# Substitutions in a minibinder against a DUF3168 protein

The target is a DUF3168 domain-containing protein from Hyphomicrobiales.

Target sequence: MSSATAFNTIEQYLKAQWTATPLVFENEPHDLPDQPAHWVFVEVFGDTFEQASIGADGRDANLWRETGQIYINVMTERDIGTGQARAYAEQLASLFRGLDIGTLTFGRSSIGAGEPGIGDGNYWRMTVTIDWERDQ

Starting binder: SKEEELIRKLEAAVESLIRDLERILAEYEEDLEEASSPYDRKEIFNRFKNEVKAAVNFFLFEVWIILRDAAKQ

The predicted pose of the binder on its target:
Amino acid sequence: MSSATAFNTIEQYLKAQWTATPLVFENEPHDLPDQPAHWVFVEVFGDTFEQASIGADGRDANLWRETGQIYINVMTERDIGTGQARAYAEQLASLFRGLDIGTLTFGRSSIGAGEPGIGDGNYWRMTVTIDWERDQ
Amino acid sequence: SKEEELIRKLEAAVESLIRDLERILAEYEEDLEEASSPYDRKEIFNRFKNEVKAAVNFFLFEVWIILRDAAKQ
Repeated sequence: MSSATAFNTIEQYLKAQWTATPLVFENEPHDLPDQPAHWVFVEVFGDTFEQASIGADGRDANLWRETGQIYINVMTERDIGTGQARAYAEQLASLFRGLDIGTLTFGRSSIGAGEPGIGDGNYWRMTVTIDWERDQ
Repeated sequence: SKEEELIRKLEAAVESLIRDLERILAEYEEDLEEASSPYDRKEIFNRFKNEVKAAVNFFLFEVWIILRDAAKQ
């Protein structure tokens, strides 16, 4: 679970920037329509706090770093090809490329190959993973 | 029937979770084989844990949506 600051910052940014589909965050009220044709489900994880520096400056010079990931699940209709999901996934990843918000920075992003869902799945799903870190 | 469609959707969600977990495990094993240092192994394991949590949370949310939609008709 991420810190409240990191989660709120990411949530507010993404909600402001992403309007192409319904957008859902874990454990929040949502206004997802019945049987949506496309939608995005987001989870934010923060797992580590570690000392960012150890210097000869004395005990007050230490910095602490929180790190984690964002998992963005893009769902589109099955049996229509993958183009829309790929376009959404690239757009979502690009929203974080080169971005800094205060002490929160975003690093590596990756887009998964997608899950083939014909017959067995309800949606074609592609997952975008984005690394983040926050210094305190 | 409505019941048959509901069961089909739930089965598809379970199958999707199983495929997620199989992929996540395969990626974890590949990442460990390609690890260049002991320091990489902790990061690889933390990512694996988060991916499993994410897959389970998505599955639970998908089930909730399926049940919500069935209840509304």

All structures and binding effects here are model predictions, so experiments might show something different.

## S to L at position 16

The starting binder is our first reference. Its S16, in helix 1, hydrogen-bonds to target R125. The predicted effect of leucine on binding is neutral. L16 rests against target E115 and R125, perhaps making up for the lost bond, and the reference stands.

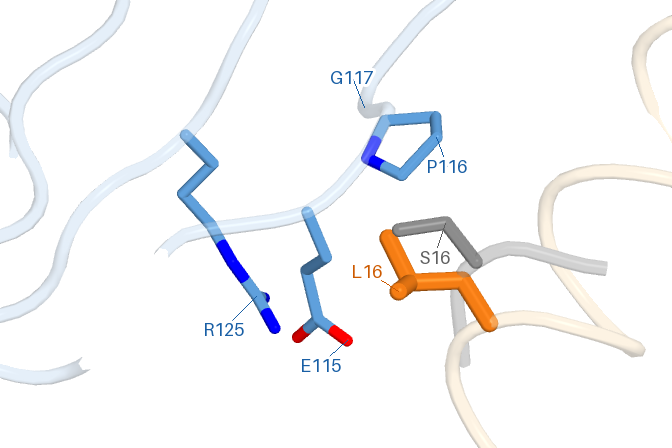
S to L at position 16 beside target E115 and R125, with the old side chain gray, the new one orange and target residues blue. These views use one predicted model apiece and draw its polar contacts as dashes; the text follows the consensus of the predictions, so the two can differ.

## F to I at position 61, R to V at position 68

In helix 2, binder F61 contacts target V24, H30, L32, W39 and F41, while binder R68 bonds to the target backbone at L32 and P33 and pairs with D34. When both substitutions are introduced, predicted binding declines sharply. I61 reaches only target W39 and F41, and V68 has no stable partner. Either loss could contribute, and neither substitution is kept.

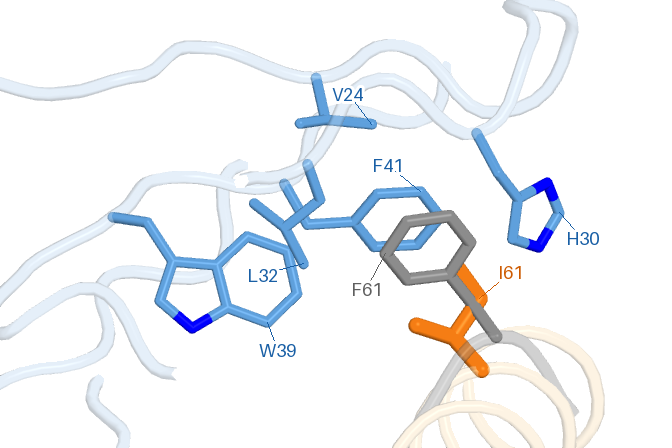
F to I at position 61, with target V24, H30, L32, W39 and F41.

## W to T at position 64

Binder W64 leans on target H30. With threonine there, affinity is expected to stay put. T64 makes no lasting contact, suggesting that this ring contact is dispensable. The reference is unchanged.

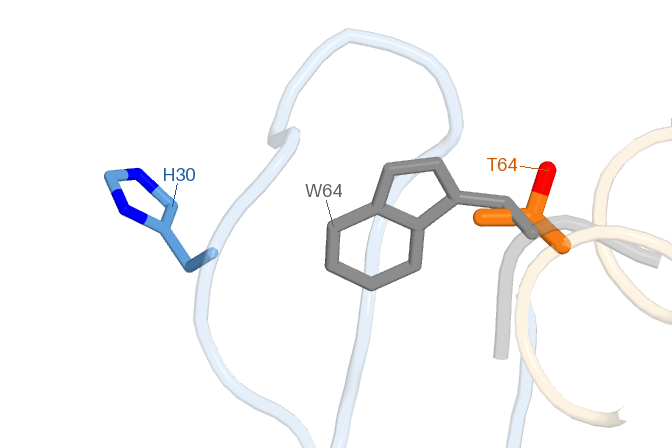
W to T at position 64, with target H30.

## R to H at position 47, I to S at position 66

Binder R47 forms a salt bridge with target D131 but lies near the target's positive R108; binder I66 grazes target N122. The pair leaves predicted affinity as is and is set aside. H47 meets target Q69, and S66 holds nothing. Losing an attraction and a repulsion together may even out.

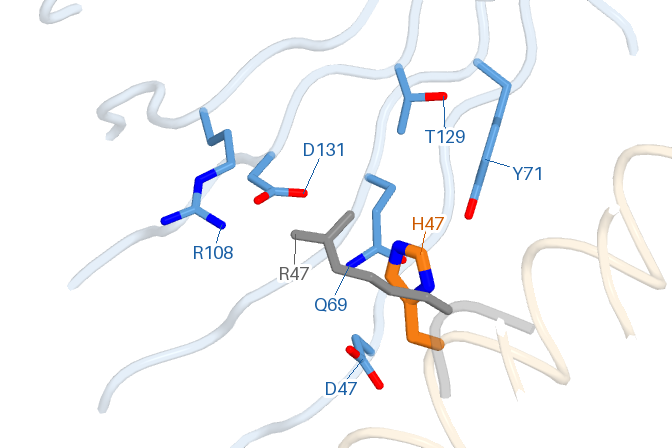
R to H at position 47, with target Q69, R108 and D131.

## F to H at position 58

Binder F58 sits among target strand residues W39, F41, N73, M75 and R125. The computed verdict on histidine is worsened binding, so F58 stays. H58 gains a hydrogen bond to target R125 but loses W39. This partly nonpolar patch probably prefers a larger, more hydrophobic ring.

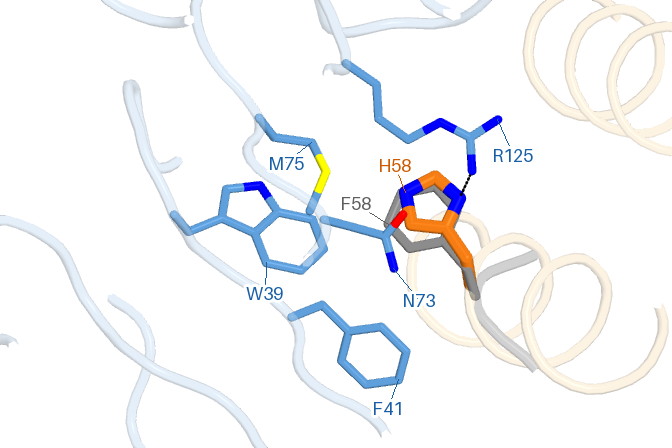
F to H at position 58, with target W39, F41, N73, M75 and R125.

## Y to R at position 39, N to G at position 57

Binder Y39 has no regular partner, while N57 packs against and hydrogen-bonds to target E26 and E43. Together the substitutions seem to enhance predicted affinity greatly, and this candidate becomes the reference.

R39 only brushes target Q51 and A52, and G57 skims target E26, F41 and E43. Elsewhere, binder E51 gains a backbone hydrogen bond with target Y71, and binder E62 and I65 engage target I118. Removing a side chain may let the helix settle differently, but neither substitution can be credited alone.

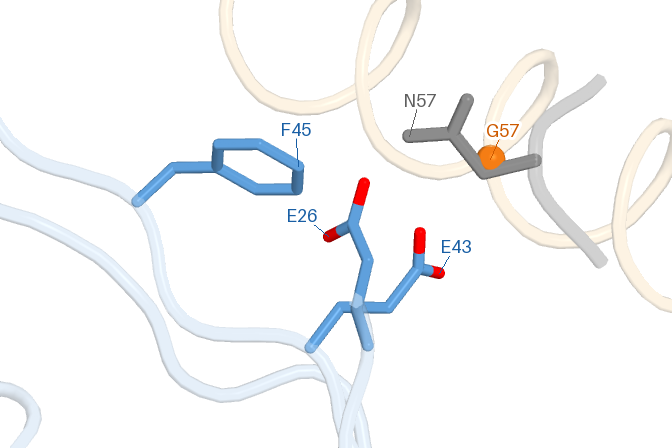
N to G at position 57, with target E26, E43 and F45.

## R to V at position 68

In the new reference, binder R68 hydrogen-bonds to the backbone of target L32. The modelled effect of valine is a reduction in binding, so R68 stays. V68 makes no lasting contact, and binder W64 and K72 lose their packing on target H30 and D34. Arginine's long, hydrogen-bonding side chain plausibly tethers this end of the helix to the loop.

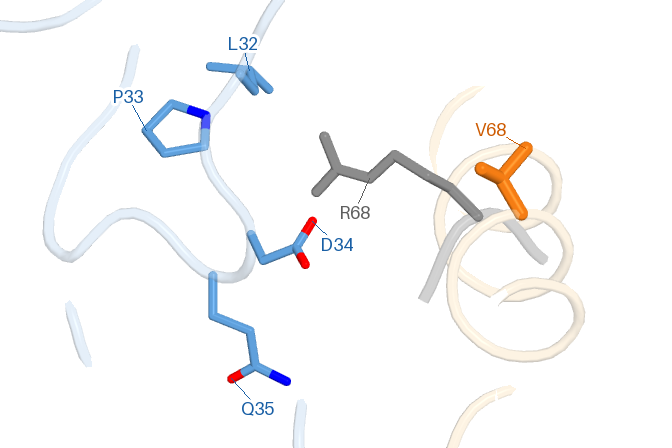
R to V at position 68, with target L32, P33, D34 and Q35.

## R to E at position 47

Binder R47 now touches target Q69 as well as pairing with D131. When glutamate is introduced, predicted binding holds steady, and the reference stands. E47 puts a negative charge near target D131 at no evident cost, so the salt bridge probably contributes little overall.

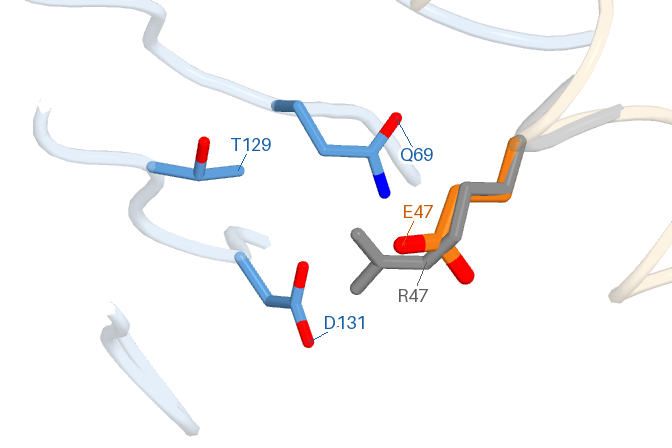
R to E at position 47, with target Q69, T129 and D131.

## E to D at position 51, F to K at position 61

Binder E51 has packing and a backbone hydrogen bond with target Y71; binder F61 covers target V24, H30, W39 and F41. With both replaced, affinity is expected to stay about level, and the pair is not adopted. D51 adds a hydrogen bond to target Y71, while K61 retains only target W39 and F41. A gain may be hiding a loss, or both may matter little.

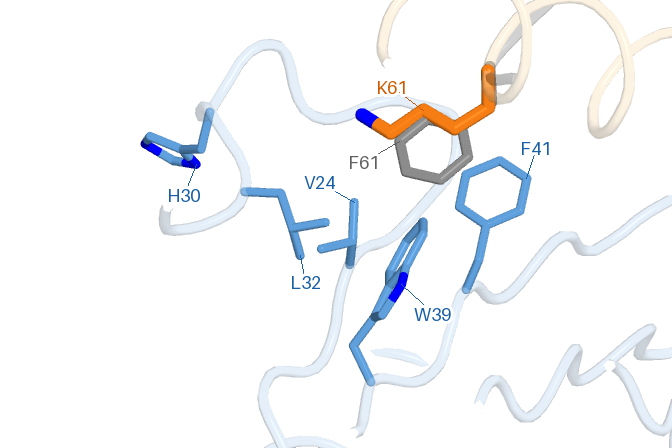
F to K at position 61, with target V24, H30, W39 and F41.

## A to S at position 12, R to P at position 68

Binder A12 lies against target G119, and binder R68 holds the target's L32 backbone. This pair weakens predicted affinity and is dropped. S12 scarcely reaches target D120, and P68 has no stable partner. Losing arginine could suffice, as with valine, though proline may also distort the helix.

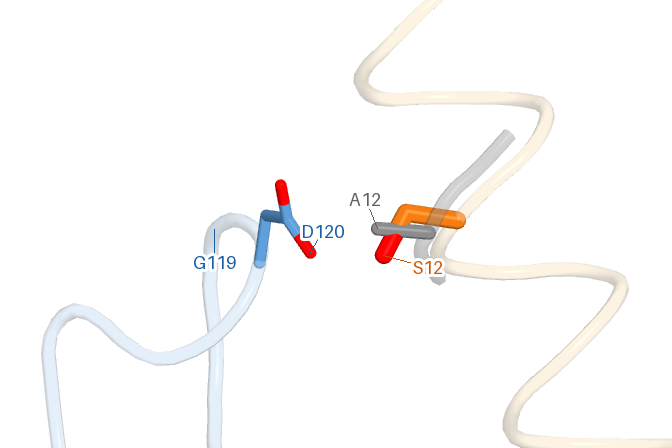
A to S at position 12, with target G119 and D120.

## K to M at position 53

Binder K53 lies across target F45. The computed verdict on methionine is worsened binding, so lysine stays. M53 touches the same ring, and the contacts do not explain the decline.

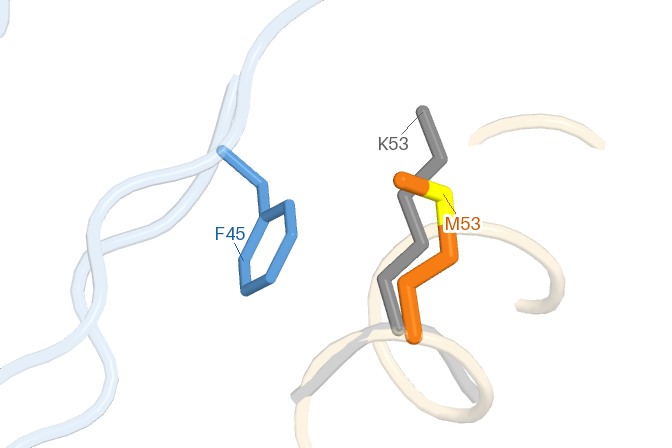
K to M at position 53, with target F45.

## S to G at position 16, F to Q at position 61

Binder S16 now only brushes target E115 and R125, while binder F61 covers target V24, H30, W39 and F41. The substitutions seem to leave predicted affinity intact, and the reference stands. G16 grazes target R125, and Q61 keeps target W39 and F41. The binder also shifts, bringing its K9 and A12 against target N122 and G121, which may offset lost contacts.

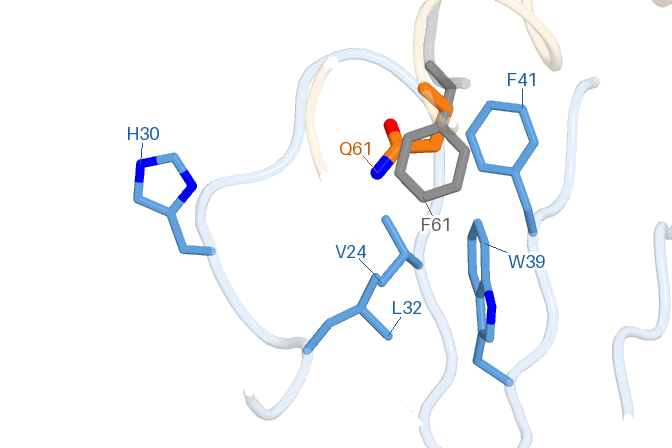
F to Q at position 61, with target V24, H30, W39 and F41.

## W to Q at position 64, I to V at position 65

Binder W64 contacts target H30, and binder I65 contacts target W39 and I118. The predicted effect on binding is a reduction, and both substitutions are dropped. Q64 and V65 instead meet target P29 and L32, and binder E62 loses its bond to target I118. Since threonine is tolerated at position 64 in the starting binder, suspicion falls on the shorter valine, though it is not tested alone.

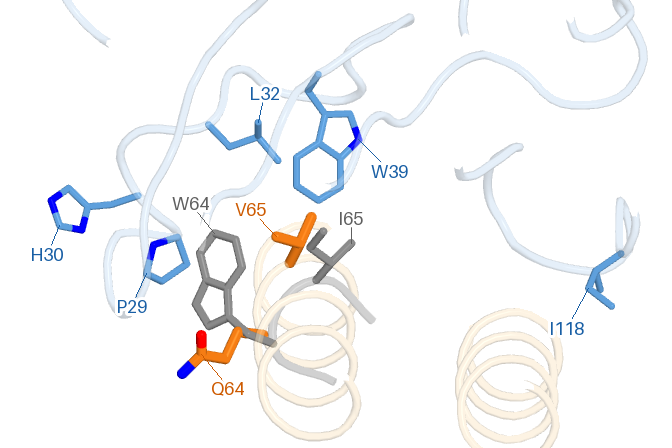
W to Q at position 64 and I to V at position 65, with target P29, H30, L32, W39 and I118.

## E to D at position 51

Binder E51 rests on target Y71 and shares a backbone hydrogen bond with it. When aspartate is introduced alone, predicted binding improves, and this candidate becomes the reference. D51 keeps both contacts and adds another hydrogen bond to the tyrosine, probably because the shorter side chain positions its carboxylate better. In hindsight, lysine at position 61 likely cancels this benefit in the earlier pair.

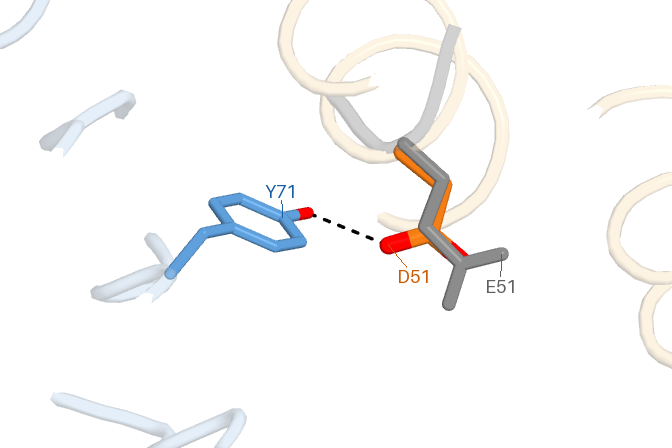
E to D at position 51, with target Y71.

## K to Q at position 53, F to Q at position 58

Binder K53 touches target F45, and binder F58 nestles among target F41, N73, M75 and R125. The two glutamines weaken predicted affinity greatly and are discarded. This candidate cannot be placed reliably on the target, so its contacts are unknown. Losing the aromatic ring is a plausible cause, but both positions are sensitive on their own.

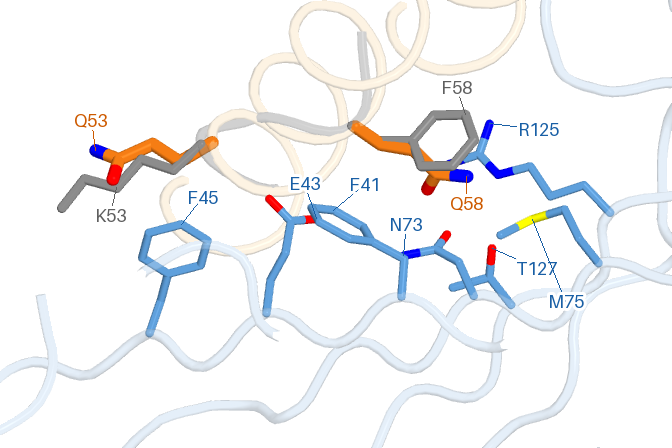
K to Q at position 53 and F to Q at position 58, overlaid on the reference pose, with target F41, F45, N73, M75 and R125.

## D to R at position 20, F to Y at position 58

Binder D20 pairs with target R125 near the target's negative E115, and binder F58 contacts target F41, N73, M75 and R125. The computed verdict is steady binding, so the reference stands. R20 swaps the charge relationships, pairing with target E115 while lying against R125. Y58 keeps most of the packing and bonds to the backbone of target I118. Retaining a six-membered aromatic ring may explain the tolerance.

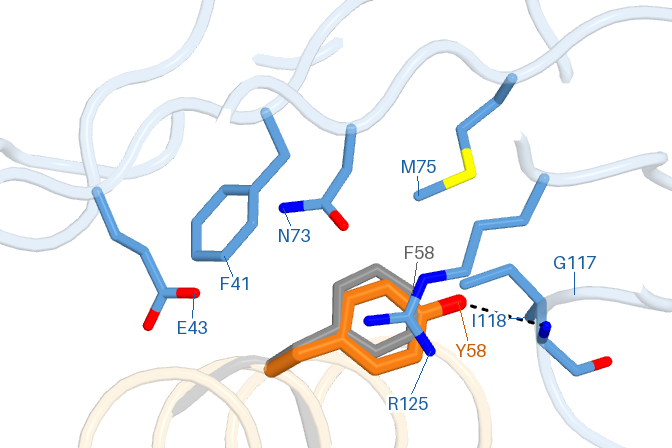
F to Y at position 58, with target F41, M75, I118 and R125.

## What this target wants from a binder

The best design carries Y to R at position 39, E to D at position 51 and N to G at position 57. It is predicted to bind far better than the start, with a confidently modelled interface.

Final binder: SKEEELIRKLEAAVESLIRDLERILAEYEEDLEEASSPRDRKEIFNRFKNDVKAAVGFFLFEVWIILRDAAKQ

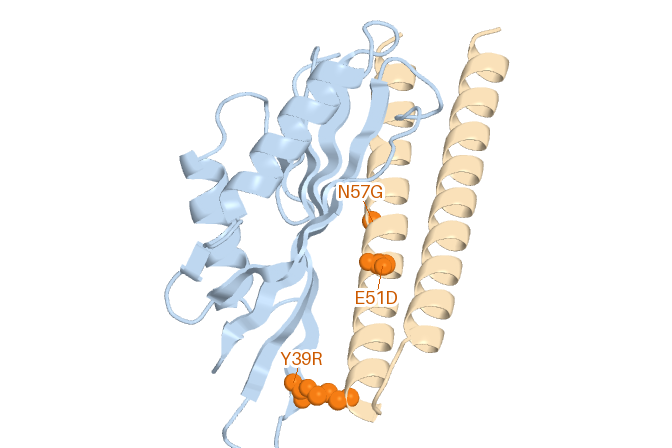
The whole final complex, with the target pale blue, the binder pale orange and side chains that differ from the start as orange spheres.

The predictions favor an interface carried by binder helix 2. They prefer a large aromatic ring at position 58 against target F41, M75 and R125, aspartate at 51 against target Y71, lysine at 53 over target F45, and arginine at 68 reaching the target's L32 backbone. Glycine at 57 and arginine at 39 are favored as a pair. Phenylalanine at 61 and isoleucine at 65 look worth keeping, though that evidence comes from paired substitutions.

Binder positions 16, 20 and 47 appear more forgiving. The predictions argue against smaller polar residues at 58, methionine at 53, and side chains at 68 that cannot reach and hydrogen-bond to the target loop.